A tryptophan, its broad indole ring set among leucines and valines, is the landmark of this helical site. The target is a DUF2383 domain-containing protein from Cytophagales, or possibly one domain of it, and the binder is a 63-residue minibinder that meets it with two helices.

Target sequence: MTHSREISHLNTLVSLHYDRIACYAQATDLLTPVAKGLDAAPFFAQLAQGCLHAVRELTAEIKRLGGVPAAAQTLGGKTLLLWMEVQTAVSGNALQTIMGSCLRMNRMAVRGYERAMGSQAAFSDTVRQQLLDQKIGLEATSTLIQTYKDLQRSYLVSEQV

Starting binder: VREYIEIALKAIPQLLDFMRRRRAAGVSTRESDEKYNAILEKLIRALVELLEEYEREERRRRQ

The two are predicted to dock like this:
Amino acid sequence: MTHSREISHLNTLVSLHYDRIACYAQATDLLTPVAKGLDAAPFFAQLAQGCLHAVRELTAEIKRLGGVPAAAQTLGGKTLLLWMEVQTAVSGNALQTIMGSCLRMNRMAVRGYERAMGSQAAFSDTVRQQLLDQKIGLEATSTLIQTYKDLQRSYLVSEQV
Amino acid sequence: VREYIEIALKAIPQLLDFMRRRRAAGVSTRESDEKYNAILEKLIRALVELLEEYEREERRRRQ
């Protein structure tokens, strides 16, 4: 196996996207009862589709290199989801907690891309461009999450219970 | 790895304090206590695994 470093980095990225998918599912469940104006489910479903697209691209490259694609979240991602559940229970500000957790999850994924692209792994120019495009998409997603948070905060202030 | 350790170390005392406050307010139930104890157990287990990973990374750096 001459591609073990490449496969390891790509599988870490797959697992980071599974972390994001799980975070968006949890966010949907927690926000649906309280969200106003803009429905949580279609918003987060759109973001999850972006994750699945990235996973398909990464999985195709892993298989091409002779590796086995990951199917599990990272330990860090599981820890952050547990933290999110604790903070939602402890804090009276579920919106801040949930949206902040999604942003943190995205930031951790961006760091994963930066590590892969800055590593000694021998990625082709085509794969390096693919990784860069996926990282740019993550950064755009963070902007969407911040926008949704700001809109929901406006509604929650009006209807505080 | 270090960031996740910090997250777990913050969450554990917050959950314990929350459980204490629920008990003092008379709102804790057997079911709610079991739920929060399960989360606490998962956090402690994750923290142990993260610390083991951190120590492995430190050993690699020193070699």
């Amino acid at each position: 196996m001459t591609h073990s470093r490449e496969i390891s980095h790509l599988n870490t990225l797959v697992s980071l996207h599974y972390d994001r998918i799980a975070c968006y599912a949890q966010a949907t469940d927690l926000l649906t009862p309280v969200a106003k104006g803009l429905d949580a489910a279609p918003f987060f479903a759109q973001l999850a589709q972006g994750c699945l697209h990235a996973v398909r691209e990464l999985t195709a490259e892993i298989k091409r290199l002779g590796g086995v694609p990951a199917a599990a979240q990272t330990l860090g991602g599981k820890t952050l989801l547990l933290w999110m559940e604790v903070q939602t229970a402890v804090s009276g500000n579920a919106l801040q907690t949930i949206m902040g957790s999604c942003l943190r999850m995205n930031r951790m994924a961006v760091r994963g891309y930066e590590r892969a692209m800055g590593s000694q792994a021998a990625f082709s120019d085509t794969v390096r461009q693919q990784l860069l495009d996926q990282k740019i998409g993550l950064e755009a997603t963070s902007t969407l999450i911040q926008t949704y948070k700001d809109l929901q905060r406006s509604y929650l202030v009006s209807e505080q219970v | 790895v270090r960031e996740y350790i910090e997250i777990a170390l913050k969450a554990i005392p917050q959950l314990l304090d929350f459980m204490r406050r629920r008990r003092a307010a008379g709102v804790s139930t057997r079911e709610s206590d079991e739920k929060y104890n399960a989360i606490l157990e998962k956090l402690i287990r994750a923290l142990v695994e993260l610390l083991e990973e951190y120590e492995r990374e430190e050993r690699r750096r020193r070699q």

Every structure and outcome here is a computed prediction, with no experiment behind it. Each round alters the template, meaning the best design so far, and is judged against it.

Round 1 changes phenylalanine 18 to aspartate in the first helix and isoleucine 39 to asparagine in the second. The variant's predicted engagement with the target fades sharply, and no reliable pose emerges. Phe18 had covered the target's Ala89 and Val90, while Ile39 lay against its Glu85. Small polar groups probably replace such greasy contacts poorly, though the two effects cannot be separated.

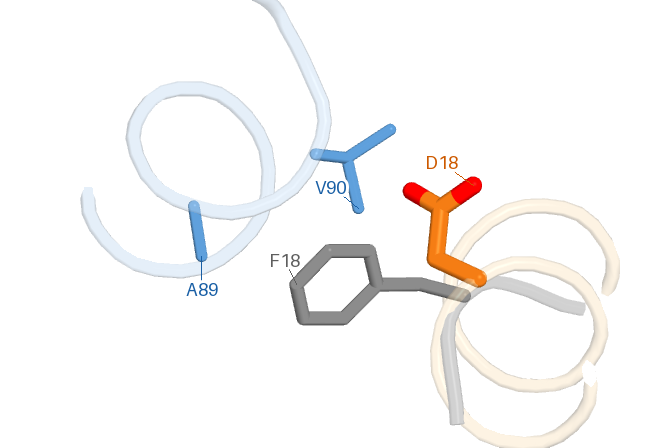
Phenylalanine 18 to aspartate, overlaid on the earlier pose near target Ala89 and Val90, with the old side chain gray, the new orange and target residues blue. These views use one predicted model apiece and draw its polar contacts as dashes; a bond that most other predictions lack is treated as absent in the text.

Round 2 takes alanine 8 to asparagine in the first helix and lysine 35 to phenylalanine in the second. From what the model says, the pair greatly diminishes binding, leaving the binder's placement uncertain. The original residues only graze the target's Thr79 and Glu85, respectively, so lost contacts hardly explain the result.

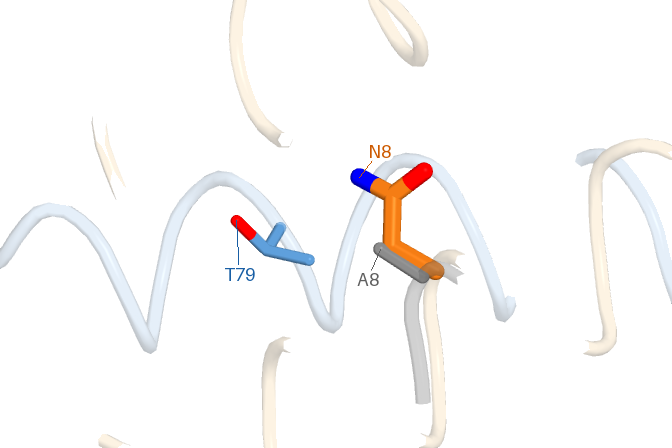
Alanine 8 to asparagine, beside target Thr79.

With tyrosine 36 changed to proline in round 3, the target is predicted to be engaged worse than by the template. Tyr36 brushes the target's Ala89, whereas proline keeps no lasting contact. Proline lacks a backbone amide hydrogen, so distortion of the second helix may matter more than that faint touch.

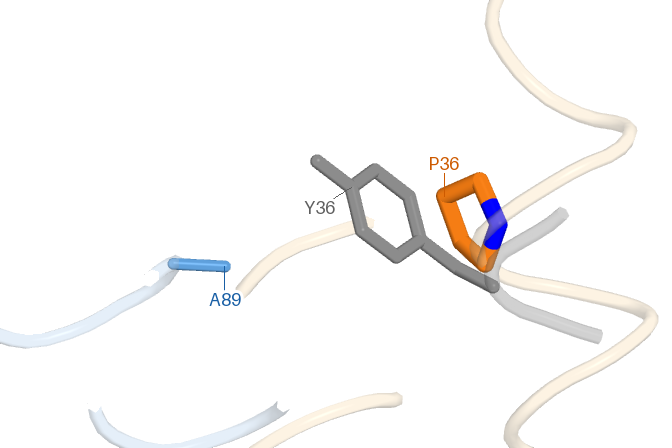
Tyrosine 36 to proline, near target Ala89.

Round 4 changes leucine 15 to lysine and leucine 43 to glutamine. The modelled hold becomes far looser, without a dependable pose. From opposite helices, these leucines rested on the target's Val86 and Leu82, respectively. Burying a charge or an amide against hydrocarbon costs hydration, a plausible penalty at either position.

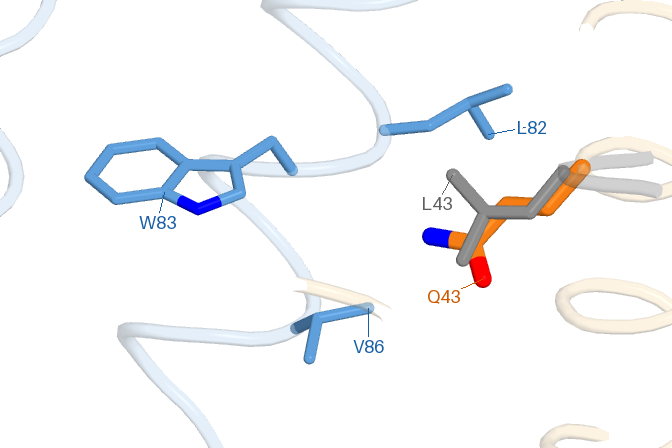
Leucine 43 to glutamine, overlaid on the earlier pose with target Leu82, Trp83 and Val86.

Round 5 changes alanine 46 to leucine in the second helix. Predicted engagement intensifies, and this variant becomes the template. Alanine scarcely reaches the target's Leu75 and Thr79; leucine settles against Lys78 and Thr79, apparently filling space a methyl group leaves empty. Elsewhere, binder Tyr4 gains the target's Thr79 and Leu80, and binder Glu3 forms a salt bridge with target Arg104.

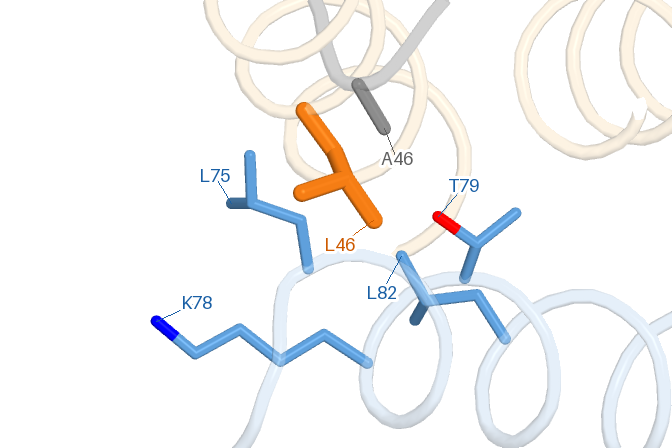
Alanine 46 to leucine, among target Leu75, Lys78, Thr79 and Leu82.

Round 6 combines alanine 8 to leucine with isoleucine 39 to leucine. The model says this likely enhances binding, and both are carried forward. Leu8 turns a glancing contact with target Thr79 into real packing, and Leu39 keeps target Glu85 while adding Val86. Binder Leu43 also gains Val86, and Leu46 gains target Leu82. This fuller nonpolar fit seems to outweigh binder Tyr4 leaving the target's Leu80 and Met108, and binder Leu15 easing off Val86.

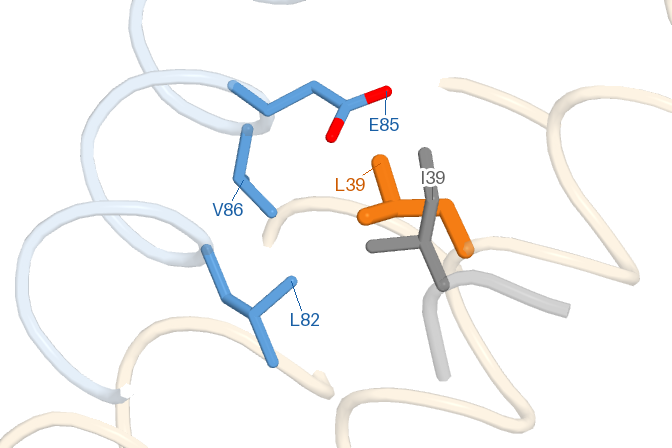
Isoleucine 39 to leucine, with target Leu82, Glu85 and Val86.

In round 7, with phenylalanine 18 to tryptophan and glutamate 49 to tyrosine in place, modelled engagement is worse than the template's. Trp18 covers the same target residues, Ala89 and Val90, and Tyr49 stays on target Leu75. The larger rings find no new partners, while binder Glu53 slips off Leu75, so the extra bulk may simply disturb the fit.

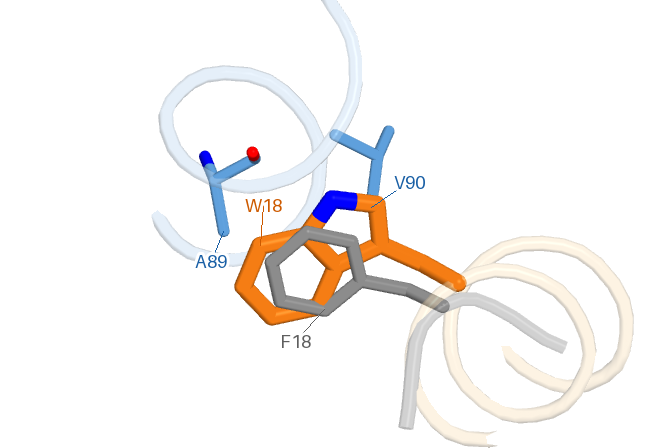
Phenylalanine 18 to tryptophan, over target Ala89 and Val90.

Round 8 changes lysine 42 to arginine in the second helix. The expected hold is neither tighter nor looser, so lysine stays. Both long side chains lie along the target's Leu82, and arginine adds a salt bridge to its Glu85. Ion pairs compete with water, which may be why this one earns so little.

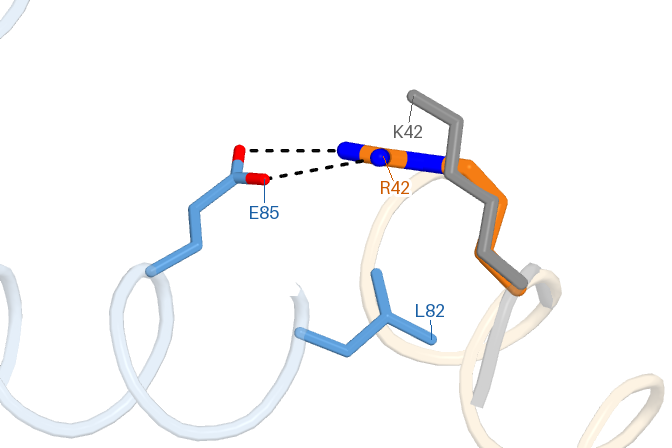
Lysine 42 to arginine, beside target Leu82 and Glu85.

Round 9 pairs isoleucine 7 to methionine with leucine 50 to lysine. Computed engagement falls steeply, and the model cannot place the binder with confidence. Ile7 had fitted against the target's Thr79 and Trp83, and Leu50 against its Leu75. Methionine is nonpolar but more flexible, while lysine brings charge to a greasy contact; either could be responsible.

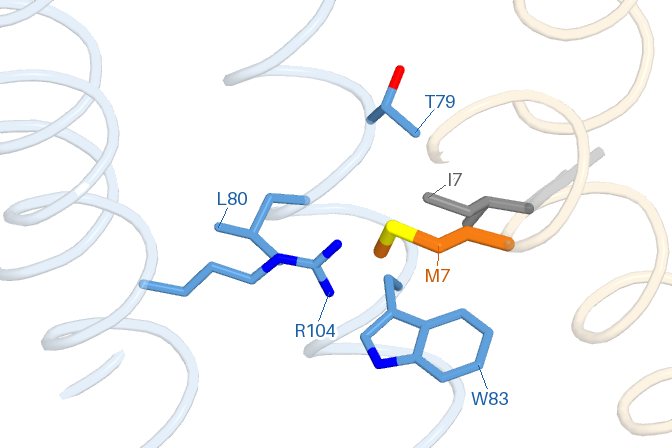
Isoleucine 7 to methionine, with target Thr79, Leu80, Trp83 and Arg104.

Round 10 changes glutamine 14 to tyrosine and leucine 15 to tyrosine, neighbors in the first helix. According to the model, binding is greatly diminished. Tyr14 trades a hydrogen bond with target Gln87 for contact with Trp83, Val86 and Val90. Tyr15 presses on Val86, which leucine only skims in the template, and binder Ala11 gains Trp83. These added contacts do not explain the decline, though adjacent rings might cause crowding.

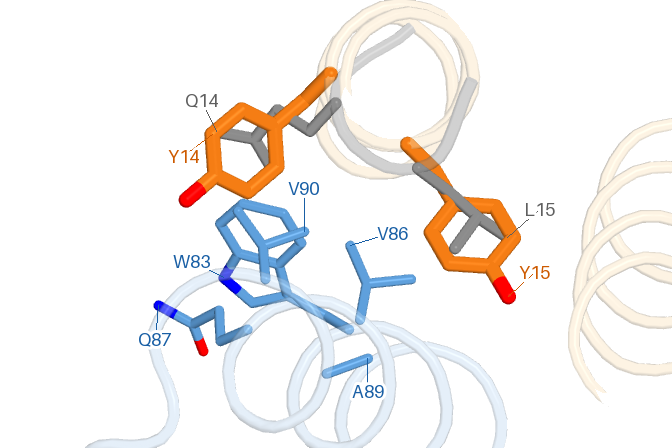
Glutamine 14 and leucine 15 to tyrosine, facing target Trp83, Val86, Gln87, Ala89 and Val90.

With tyrosine 36 to phenylalanine and leucine 46 to proline in round 11, the target is predicted to be engaged far worse than by the template. Phe36 grazes target Ala89 just as tyrosine does. Pro46 retains target Leu82 but gives up Lys78 and Thr79, and it may kink the second helix, making it the likelier cause. Other contacts shift both ways, with binder Phe18 losing Ala89 and Tyr4 regaining the target's Leu80 and Met108.

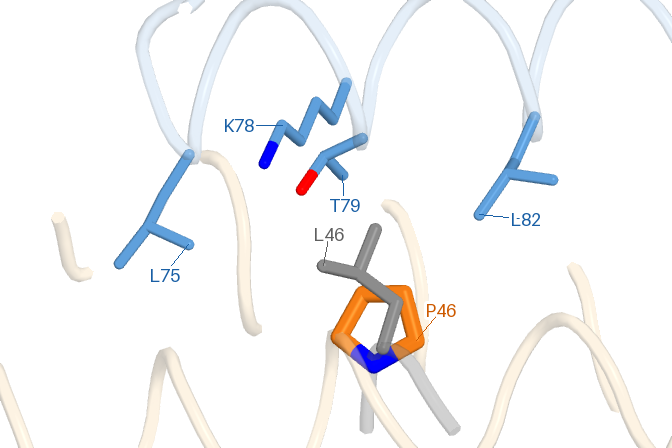
Leucine 46 to proline, among target Leu75, Lys78, Thr79 and Leu82.

Round 12 changes proline 13 to alanine and leucine 50 to valine. The computed hold is tighter, and the pair enters the template. Position 13 has no stable contact before or after, and Val50 keeps leucine's partner, target Leu75. However, binder Lys10 and Ala11 now meet the target's Trp83, and Tyr4 reaches Leu75. Removing proline may regularize the first helix, or the smaller valine may allow a closer approach.

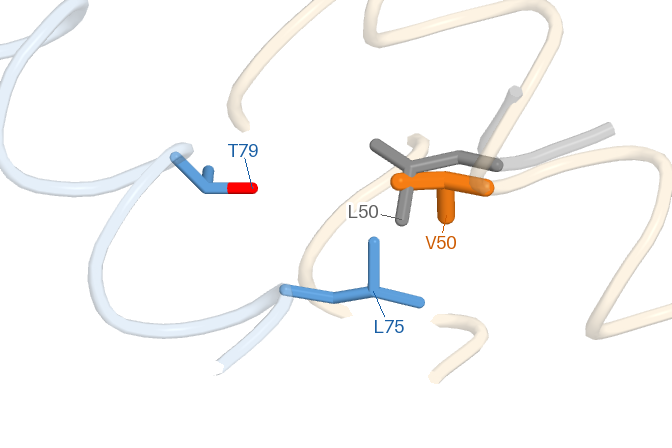
Leucine 50 to valine, near target Leu75 and Thr79.

Round 13 changes glutamate 31 to alanine in the second helix. Predicted engagement remains steady, and the change is not kept. Neither side chain makes sustained contact with the target, so this charge appears to matter little.

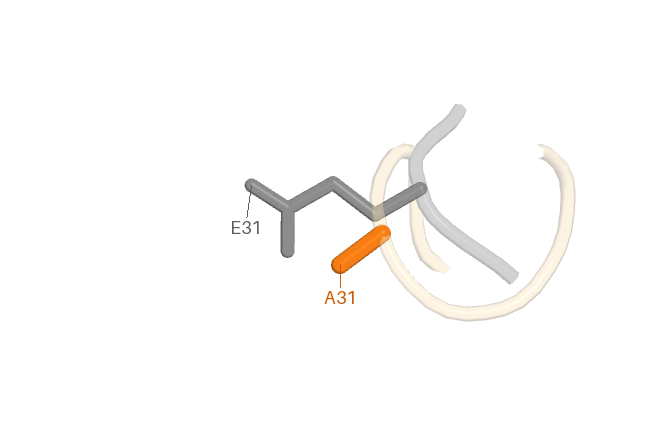
Glutamate 31 to alanine, with no target residue close enough to draw.

Round 14 takes tyrosine 4 to proline and glutamine 14 to valine. The model suggests essentially no effect on binding, and the template stands. Pro4 keeps target Thr79 but loses Leu75 and Gly76. Val14 exchanges the hydrogen bond to target Gln87 for nonpolar contact with Trp83, Val86 and Val90, while binder Ala11 and Leu43 lose Val86. Proline may be tolerated here because it falls near the start of the first helix, where backbone amides lack helical partners anyway.

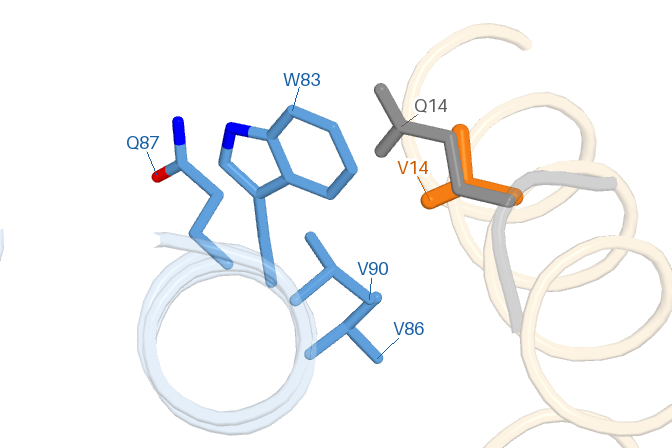
Glutamine 14 to valine, facing target Trp83, Val86, Gln87 and Val90.

With lysine 10 to glutamate and glutamine 14 to valine in round 15, the target is engaged about as well as by the template in the prediction, and neither is adopted. Glu10 drops lysine's contact with target Trp83. Val14 again gives up target Gln87, this time for Val86 and Val90, suggesting that compact nonpolar packing can substitute for the hydrogen bond.

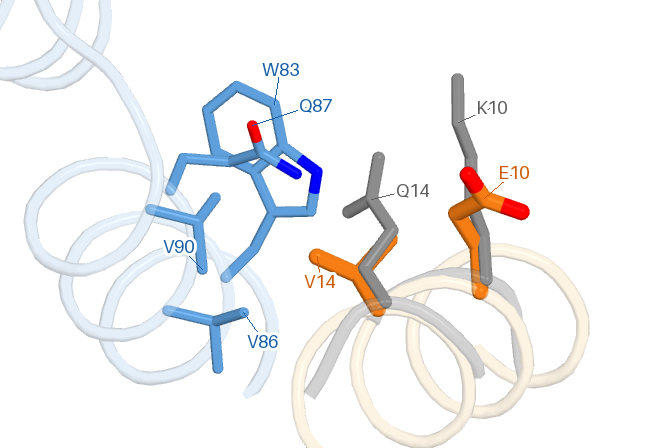
Glutamine 14 to valine and lysine 10 to glutamate, with target Trp83, Val86, Gln87 and Val90.

Round 16 joins tyrosine 4 to proline with lysine 10 to glutamate. The predicted hold is much the same, so the template is retained. Pro4 again keeps only target Thr79, Glu10 now lies against target Trp83 as lysine does, and binder Glu3 pairs with target Arg104. Since every pairing of the changes at 4, 10 and 14 comes out level, each is probably close to neutral.

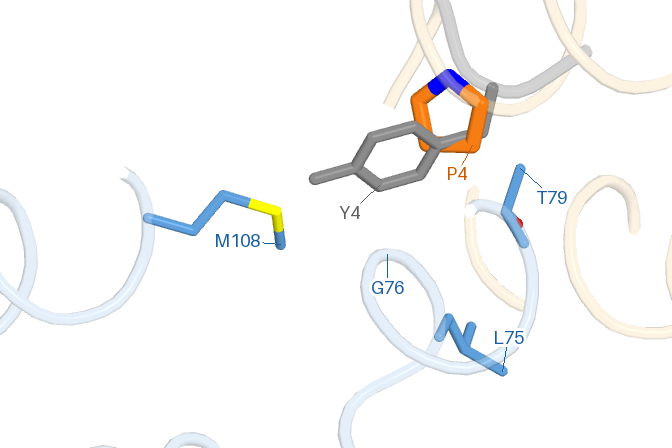
Tyrosine 4 to proline, with target Leu75, Gly76, Thr79 and Met108.

The best design overall comes from round 12 and carries Leu8, Ala13, Leu39, Leu46 and Val50. Its interface is confidently modelled, and it is predicted to bind far better than the starting design.

Final binder: VREYIEILLKAIAQLLDFMRRRRAAGVSTRESDEKYNALLEKLIRLLVEVLEEYEREERRRRQ

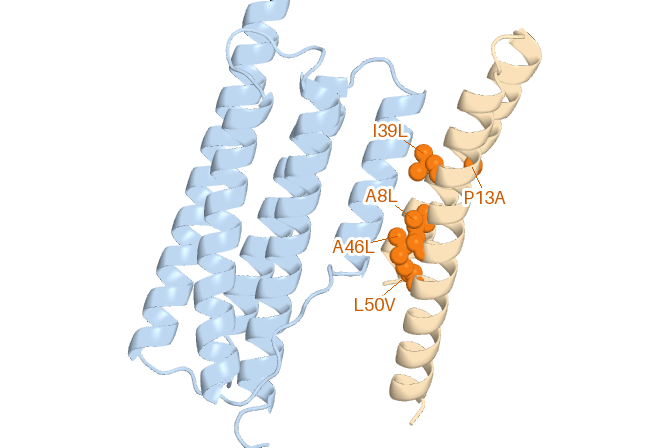
The final complex, with the target pale blue, the binder pale orange and side chains that differ from the start as orange spheres.

For this target, the predictions favor medium-sized nonpolar side chains along the strip from its Leu75 to its Val90. The clearest single gain is leucine at binder position 46, against target Lys78, Thr79 and Leu82. In the first helix, Ile7, Leu8 and Ala11 together cover target Thr79, Trp83 and Val86, while Phe18 caps Ala89 and Val90. In the second, Leu39 and Leu43 share target Val86, and Val50 meets Leu75. Position 42 accepts lysine or arginine, position 14 accepts glutamine or valine, and positions 4, 10 and 31 appear forgiving.

The predictions argue against proline within the second helix. With the caution that these changes come in pairs, they also disfavor polar or charged residues at binder positions 8, 15, 18, 39, 43 and 50, and bulkier aromatic replacements at 14, 15, 18 and 49. They favor filling gaps with well-fitting hydrocarbon on intact helices over merely adding contacts.